# Editing a minibinder against a Flavobacteriaceae peptidase

The binder covers a largely hydrophobic, helical surface of a peptidase from Flavobacteriaceae. Leucine, valine, alanine and aromatic side chains line this patch, and charged residues sit along its rim. All structures and binding effects here are computed estimates, which only experiments could confirm.

Target sequence: MQFELEELDKVLIAASAVIPVFGFKEWHYTNLSGILLYPDNFNEDMQFSSKDNSRNIGGIVGNGRFEKQMILSKKALYHGFKNTTDKSNTGIHEFVHLIDKLDDRTDGVPERLMEHQYAIPWLNLIHKEMEAINDNHSDIRKYGGTNQAEFFAVASEYFFERADLLKRKHPELYGMLVECFRQEPST

Starting binder, 67 residues: MTLRELAEKMFEIQRRINDGEDAKEAVEEFEEDLKEFKEDNDLDDPKDRILFNALLAMARVFAPALR

Predicted complex (target, then binder):
């Protein structure tokens, strides 16, 4: 089901893959062997019925038959770079899941990125932030309140897309994500 | 300068950084090229705007990595 990639598709996939890991000297997605793009012929008559509480319908990181595959909607990929203010980027979201999945669990604690002494502070912060989301006291997308893995991915989208705003609204979260990604995207 | 040429510069910078080569001047030039492109073009075509936004996002990660 893989379509021939356009040059723009290649640039957007490259940006999505590189942005989260650029703070590291060398990075290899050893858990990725292919990327499957859905055709961009989806419209409202043919769209999948809407929300899956456990994952974004614009992309998934595969299991089983699709292990080591990332599946993306071309529409969602393009939207992530078209709208730079809505704190949403499906491409970044799914690559962050791949980073998180390297410890054989998608649990919102990316062991490859985080030293052991920071795991407890990180989990405490996640729980605090997810409570705020679920109580409607946060500007972080509601999907980030679903579970820890989705929180990490959603917070990372916010971090890379609206870094100055994240730093202002969520300074502790921003600081932990700086340590996690080894990047300071806020000016 | 065209969006294709800007994308080619982005990939060359990425290659230089990955290979451990000096890219500081290339990143500074890339940032200026993006600024000039934005000033000189309306970016009315949605595909052009999407590509430009991706290139700008890459510039924002390139610059801190060199410091």
């Amino acid at each position: 089901m893989q379509f021939e990639l356009e040059e723009l598709d290649k640039v957007l996939i490259a940006a999505s893959a590189v942005i989260p890991v650029f703070g590291f000297k060398e990075w290899h997605y050893t858990n990725l062997s292919g990327i499957l793009l859905y055709p961009d012929n989806f419209n409202e008559d043919m769209q999948f019925s809407s929300k899956d509480n456990s994952r974004n319908i614009g992309g998934i990181v595969g299991n089983g038959r699709f292990e080591k595959q990332m599946i993306l909607s071309k529409k969602a990929l393009y939207h992530g770079f078209k709208n730079t203010t809505d704190k949403s980027n499906t491409g970044i979201h799914e690559f962050v899941h791949l980073i998180d999945k390297l410890d054989d669990r998608t649990d919102g604690v990316p062991e490859r990125l985080m030293e052991h002494q920071y795991a407890i502070p990180w989990l405490n912060l996640i729980h605090k932030e997810m409570e705020a989301i679920n109580d409607n006291h946060s500007d972080i997308r509601k999907y980030g309140g679903t579970n820890q893995a989705e929180f990490f991915a959603v917070a990372s989208e916010y971090f890379f897309e609206r870094a100055d705003l994240l730093k202002r609204k969520h300074p502790e979260l921003y600081g932990m994500l700086v340590e996690c990604f080894r990047q300071e995207p806020s000016t | 300068m065209t969006l294709r040429e800007l994308a080619e510069k982005m990939f060359e910078i990425q290659r230089r950084i990955n290979d451990g080569e000096d890219a500081k001047e290339a990143v500074e030039e890339f940032e200026e090229d993006l600024k000039e492109f934005k000033e000189d073009n309306d970016l009315d075509d949605p595909k052009d705007r999407i590509l430009f936004n991706a290139l700008l996002a890459m510039a924002r990660v390139f610059a801190p990595a060199l410091r």

The binder meets the target with its first and third helices. On helix 3, I50, L51 and A54 lie against target L8, V11, L12, Y78 and F81. Binder M58 rests on target A15, V18 and I19, while binder I17, V61, F62 and A65 gather around target F22. On helix 1, F11 covers target V11 and A14.

Each trial edits the best design so far, called the template, and is compared with it. Edits always refer to binder residues.

## Trial 1: M10->L

M10->L leaves computed binding essentially unchanged. The methionine on helix 1 only grazes target V11, and the shorter, branched leucine makes no lasting contact. There seems to be little to lose in this exchange. The starting design remains the template.

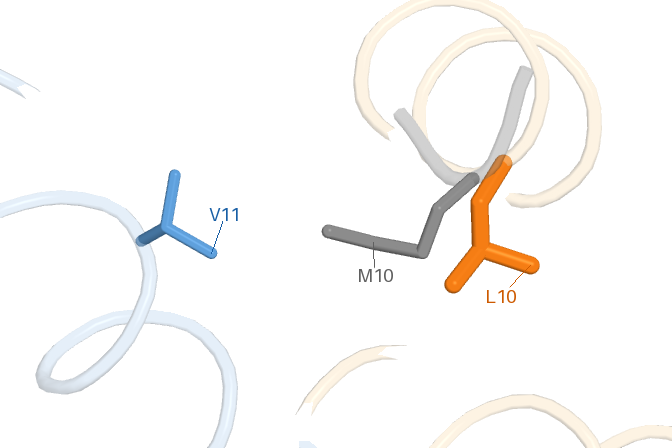
M10->L near target V11, with the old side chain in gray, the new one in orange and the target in blue. Here and below, any dashes link polar atoms that lie close in one sampled model; some don't hold up in repeat predictions, and the text doesn't count them.

## Trial 2: M58->R

With M58->R, computed binding goes down sharply. The methionine, midway along helix 3, lies on target A15, V18 and I19, whereas the arginine variant cannot be placed on the target reliably. These nonpolar residues offer a charge no partner, which probably makes arginine costly to bury. M58 stays.

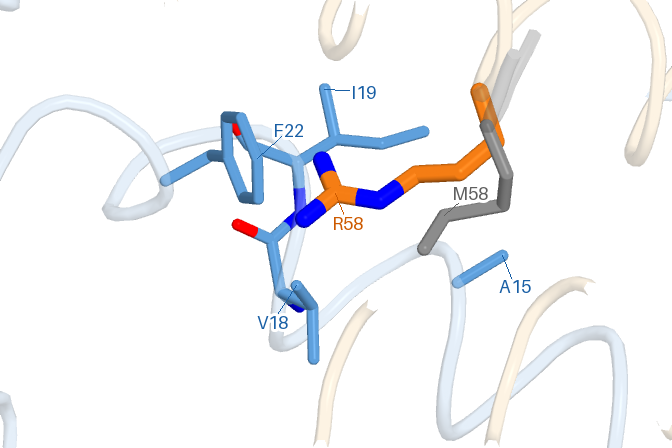
M58->R with target A15, V18, I19 and F22.

## Trial 3: A57->D

A57->D is computed to be strongly unfavorable. This helix 3 alanine just brushes target I19, and with aspartate the prediction settles on no dependable complex. Even a lightly contacting position may be too enclosed for a carboxylate, which needs water or polar partners. The template keeps A57.

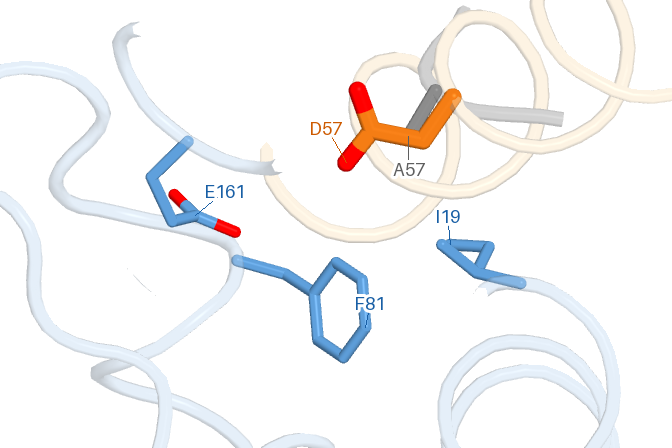
A57->D with target I19, F81 and E161.

## Trial 4: F62->W

Computed binding goes up with F62->W. Both aromatic residues lie against target F22 from helix 3, and binder M10 now makes fuller contact with target V11. The larger indole ring plausibly covers the target's phenyl ring better, although the partner at this position is the same. W62 enters the template.

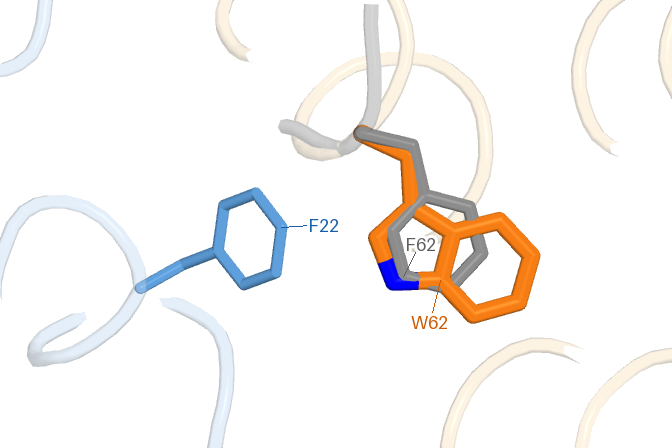
F62->W beside target F22.

## Trial 5: I17->V

I17->V is computed to be neutral. Valine is one carbon smaller than isoleucine but still reaches target F22 from helix 1, so the extra carbon appears to add little. The template retains I17.

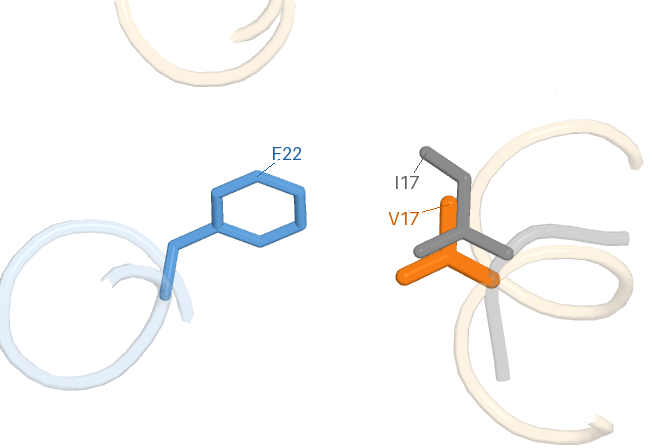
I17->V beside target F22.

## Trial 6: A7->W and F11->L

Together, A7->W and F11->L send computed binding far down. On helix 1, the alanine scarcely meets target V11, while tryptophan reaches target F3 and V11. Leucine, however, keeps none of the phenylalanine's contacts with target K10, V11 and A14. Binder M10 also leaves target V11, and binder Q14 leaves target V18.

The bulky tryptophan may push the helix away, leucine may be too short, or both. Neither edit is kept.

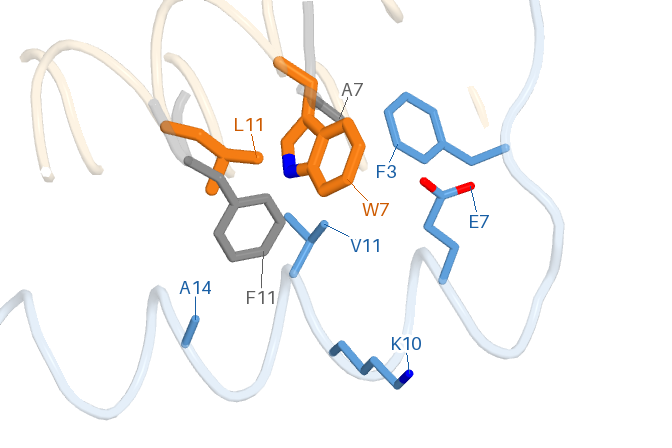
A7->W and F11->L with target F3, E7, K10, V11 and A14.

## Trial 7: I50->A and W62->F

The pair I50->A and W62->F is computed to be unfavorable. On helix 3, I50 fits among target L8, L12, Y78 and K82. Alanine touches Y78, F81 and K82 but misses both leucines, and binder K47 shifts from target L8 to Y78. Position 62 still meets target F22.

Since W62->F undoes the gain of trial 4, the cost of the alanine itself is uncertain. The template stands.

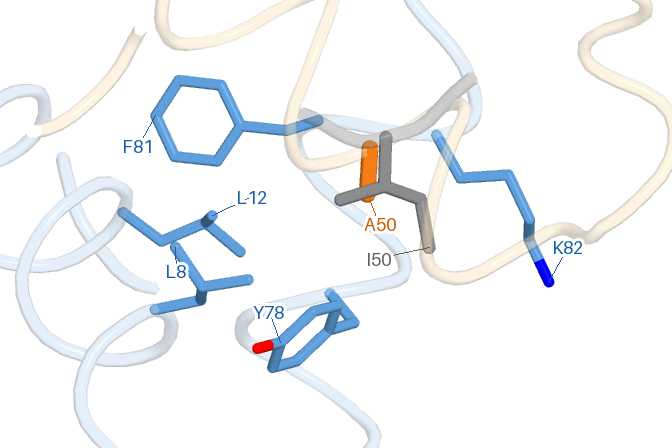
I50->A with target L8, L12, Y78, F81 and K82.

## Trial 8: I17->N and K47->N

Computed binding goes down when I17->N is combined with K47->N. N17 stays against target F22 and adds a hydrogen bond to target K25, while binder N18 bonds to the backbone of target E26 and W27. On helix 3, N47 touches target M1 and L8 but lacks the lysine's salt bridge to target E6. Binder V61 also trades target F22 for F160.

The new hydrogen bonds, which compete with water, apparently fail to repay these losses. The edits' separate effects are unknown, and both are dropped.

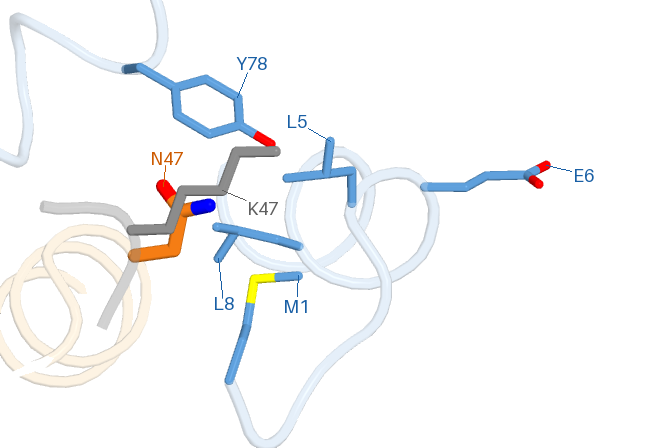
K47->N with target M1, L5, E6, L8 and Y78.

## Trial 9: F11->Y and V61->I

F11->Y with V61->I makes no appreciable difference to computed binding. Tyrosine keeps the contact with target V11 and hydrogen-bonds to its backbone, but gives up target K10 and A14. Isoleucine meets target I19 and F22 from helix 3, just as valine does. Both edits may be tolerated, or small effects may cancel. The template is unchanged.

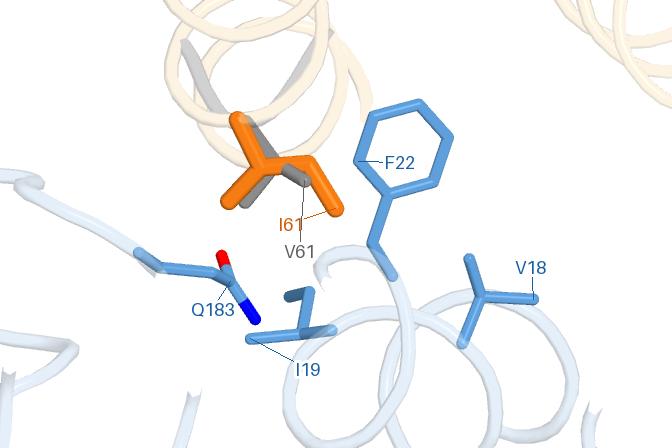
V61->I with target V18, I19, F22 and Q183.

## Trial 10: L51->V and A54->S

L51->V plus A54->S is computed to be highly unfavorable. On helix 3, L51 touches target L8 and V11, whereas valine touches L8 and L12. Serine keeps the alanine's contact with target F81 and adds L12. Nearby, binder L55 gains target V11 and binder K47 moves from target L8 to Y78.

The contacts alone do not explain so large a loss. A hydroxyl in a tight nonpolar space could be responsible, as could valine's shorter reach and weaker helix preference. Neither edit carries forward.

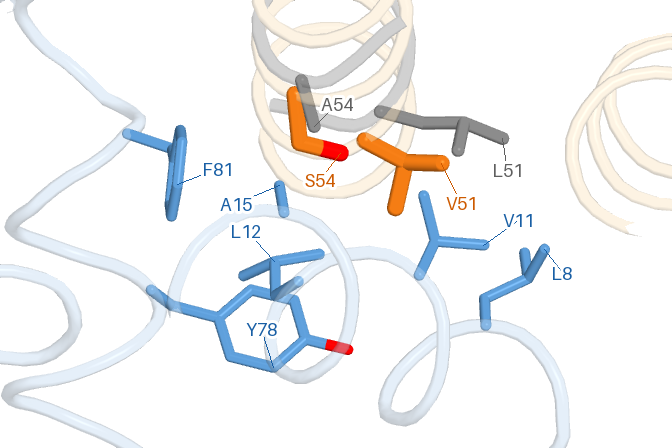
A54->S and L51->V with target L8, V11, L12, A15, Y78 and F81.

## Trial 11: F11->V

On its own, F11->V brings computed binding down. The phenyl ring spans target K10, V11 and A14, while valine has no persistent contact with the target. Leucine also loses touch in trial 6, and tyrosine stays in contact in trial 9, suggesting that this position needs the reach of an aromatic side chain. F11 stays.

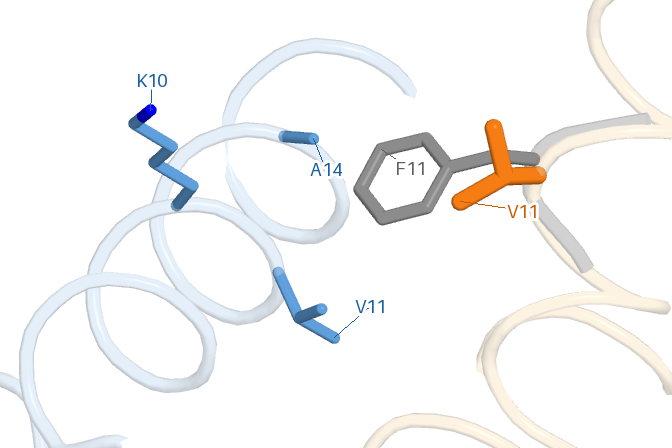
F11->V with target K10, V11 and A14.

## Trial 12: A54->W

Computed binding goes down steeply with A54->W. Alanine's methyl group sits against target F81, and the tryptophan variant has no trustworthy bound arrangement. Helix 3 probably runs too close to the target here to leave room for an indole ring. A54 remains.

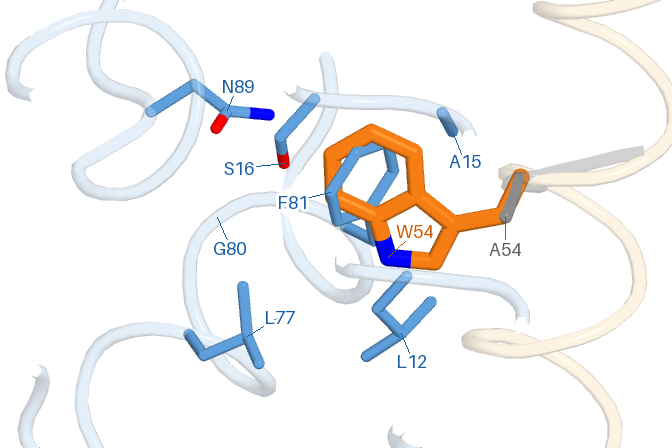
A54->W laid onto the template's pose, with target L12, A15, S16, L77, G80, F81 and N89.

## Trial 13: R4->K and V61->L

R4->K and V61->L are computed to be favorable as a pair. On helix 1, R4 only skims target E7 in the template, and lysine makes no regular contact. L61 meets the same target residues as valine, I19 and F22.

Leucine reaches farther and suits a helix better than valine, so it may fit this nonpolar patch more closely, but the gain cannot be assigned to either edit. Both join the template.

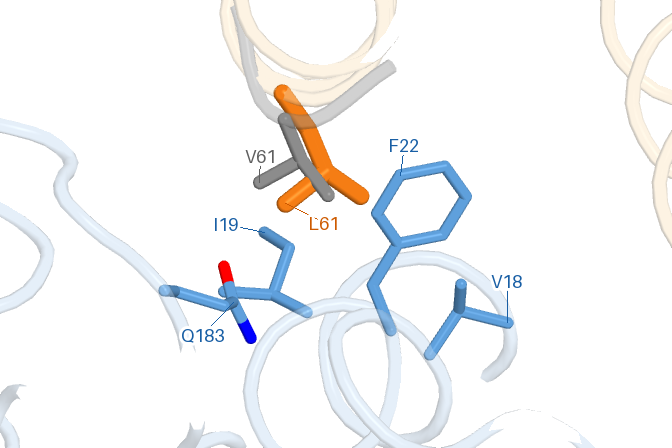
V61->L with target V18, I19, F22 and Q183.

## Trial 14: L55->D and L61->F

Making L55->D and L61->F together drives computed binding down heavily. In the template, helix 3 residue L55 lightly touches target V11, and L61 lies against target I19 and F22. The variant yields no reliable complex in which to compare contacts. A charge beside a hydrophobic surface or a rigid ring in leucine's place could each be the cause. Both leucines stay.

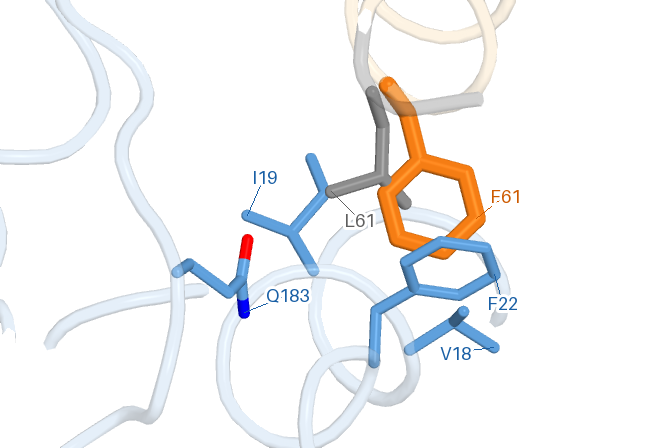
L61->F laid onto the template's pose, with target V18, I19, F22 and Q183.

## Trial 15: A23->S and A65->L

With A23->S and A65->L, computed binding goes up. Position 23 is in a binder loop and has no sustained target contact as alanine or serine. Position 65, near the end of helix 3, touches target F22 before and after. A larger leucine could bury more of that ring, though an indirect effect of the serine cannot be excluded. The template takes both edits.

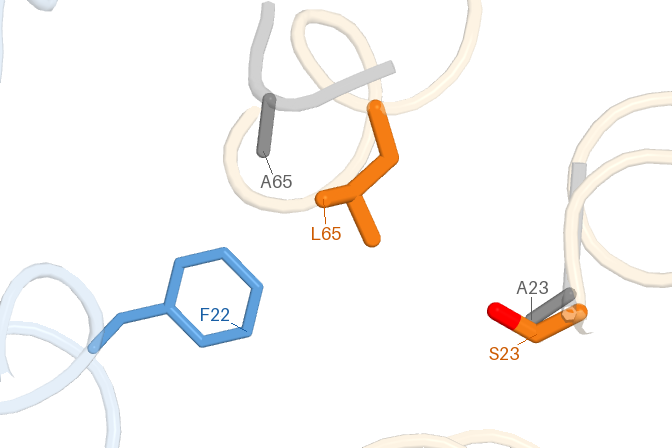
A65->L and A23->S, with target F22.

## Trial 16: A54->L

A54->L is computed to be very unfavorable. Alanine fits against target F81, but leucine leaves the binder without a credible predicted placement. Leucine suits both helices and nonpolar surfaces, so size is the likely problem, as with tryptophan in trial 12. The template keeps its alanine.

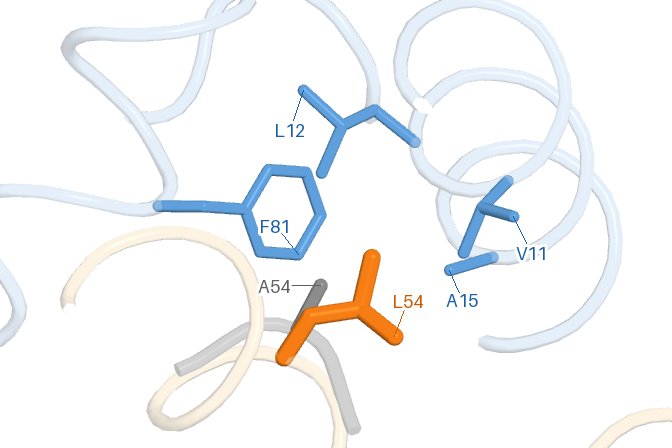
A54->L with target V11, L12, A15 and F81.

## Trial 17: F11->Y

Computed binding holds steady with F11->Y alone. As in trial 9, tyrosine touches target V11 and hydrogen-bonds to its backbone, while the contacts with target K10 and A14 disappear. The exchange seems roughly even, and both aromatic residues serve here. The template retains F11.

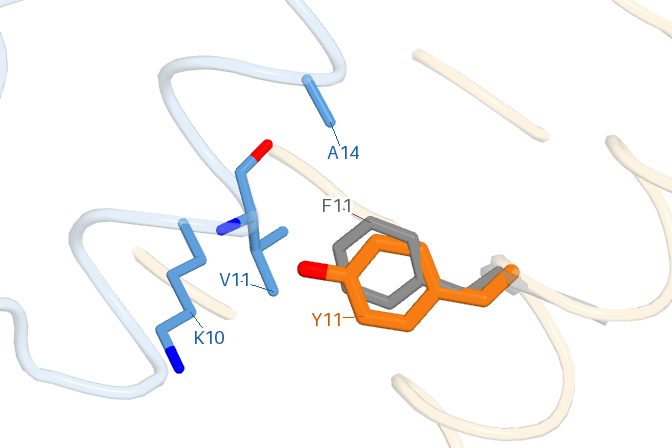
F11->Y with target K10, V11 and A14.

## Trial 18: L61->H

L61->H takes computed binding down by a wide margin. Histidine keeps target I19, reaches target F160 and P185, and hydrogen-bonds to target Q183, but it loses target F22. Binder L65 gains target G23, while binder F11 loses target K10. The polar ring seems a poor substitute for an aliphatic side chain against F22, despite its new partners. L61 stays.

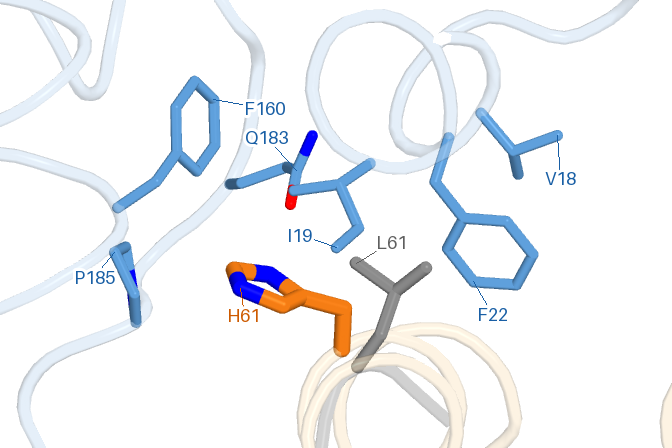
L61->H with target V18, I19, F22, F160, Q183 and P185.

## The final design

The best design is the template from trial 15, carrying R4->K, A23->S, V61->L, F62->W and A65->L. Its computed binding is far above that of the start, and its interface is predicted with confidence.

Final sequence: MTLKELAEKMFEIQRRINDGEDSKEAVEEFEEDLKEFKEDNDLDDPKDRILFNALLAMARLWAPLLR

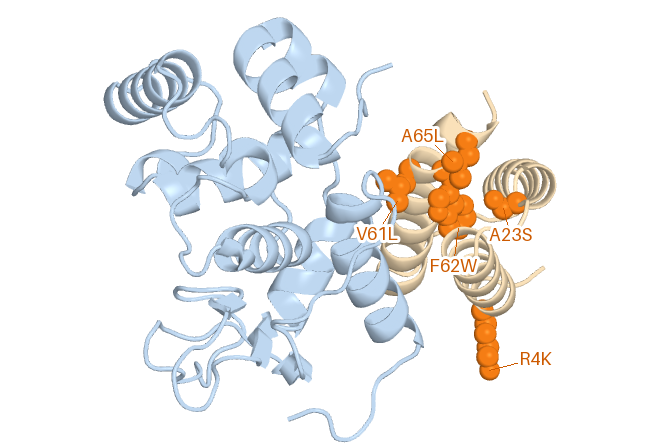
The final complex, with the target in pale blue, the binder in pale orange and side chains that differ from the start as orange spheres.

## What this target wants from a binder

The predictions favor hydrophobic cover around target F22. Every gain includes a larger nonpolar side chain there, at binder W62, L61 or L65, although only the tryptophan's benefit is isolated. Binder position 17 accepts isoleucine or valine.

Along helix 3, they favor M58 against target A15 and V18, and a small alanine at 54 against target F81. On helix 1, position 11 does best with phenylalanine or tyrosine over target V11. The final design also keeps I50 and L51 against target L8 and its neighbors, the K47 salt bridge to target E6, and N53 hydrogen bonds to the backbone of target F81 and K82. None of these four binder residues is tested alone.

The predictions disfavor bulk at binder position 54, aspartate at 57, arginine at 58, histidine at 61 and valine at 11. Added hydrogen bonds bring no computed gain in these trials when they come at the expense of nonpolar contact.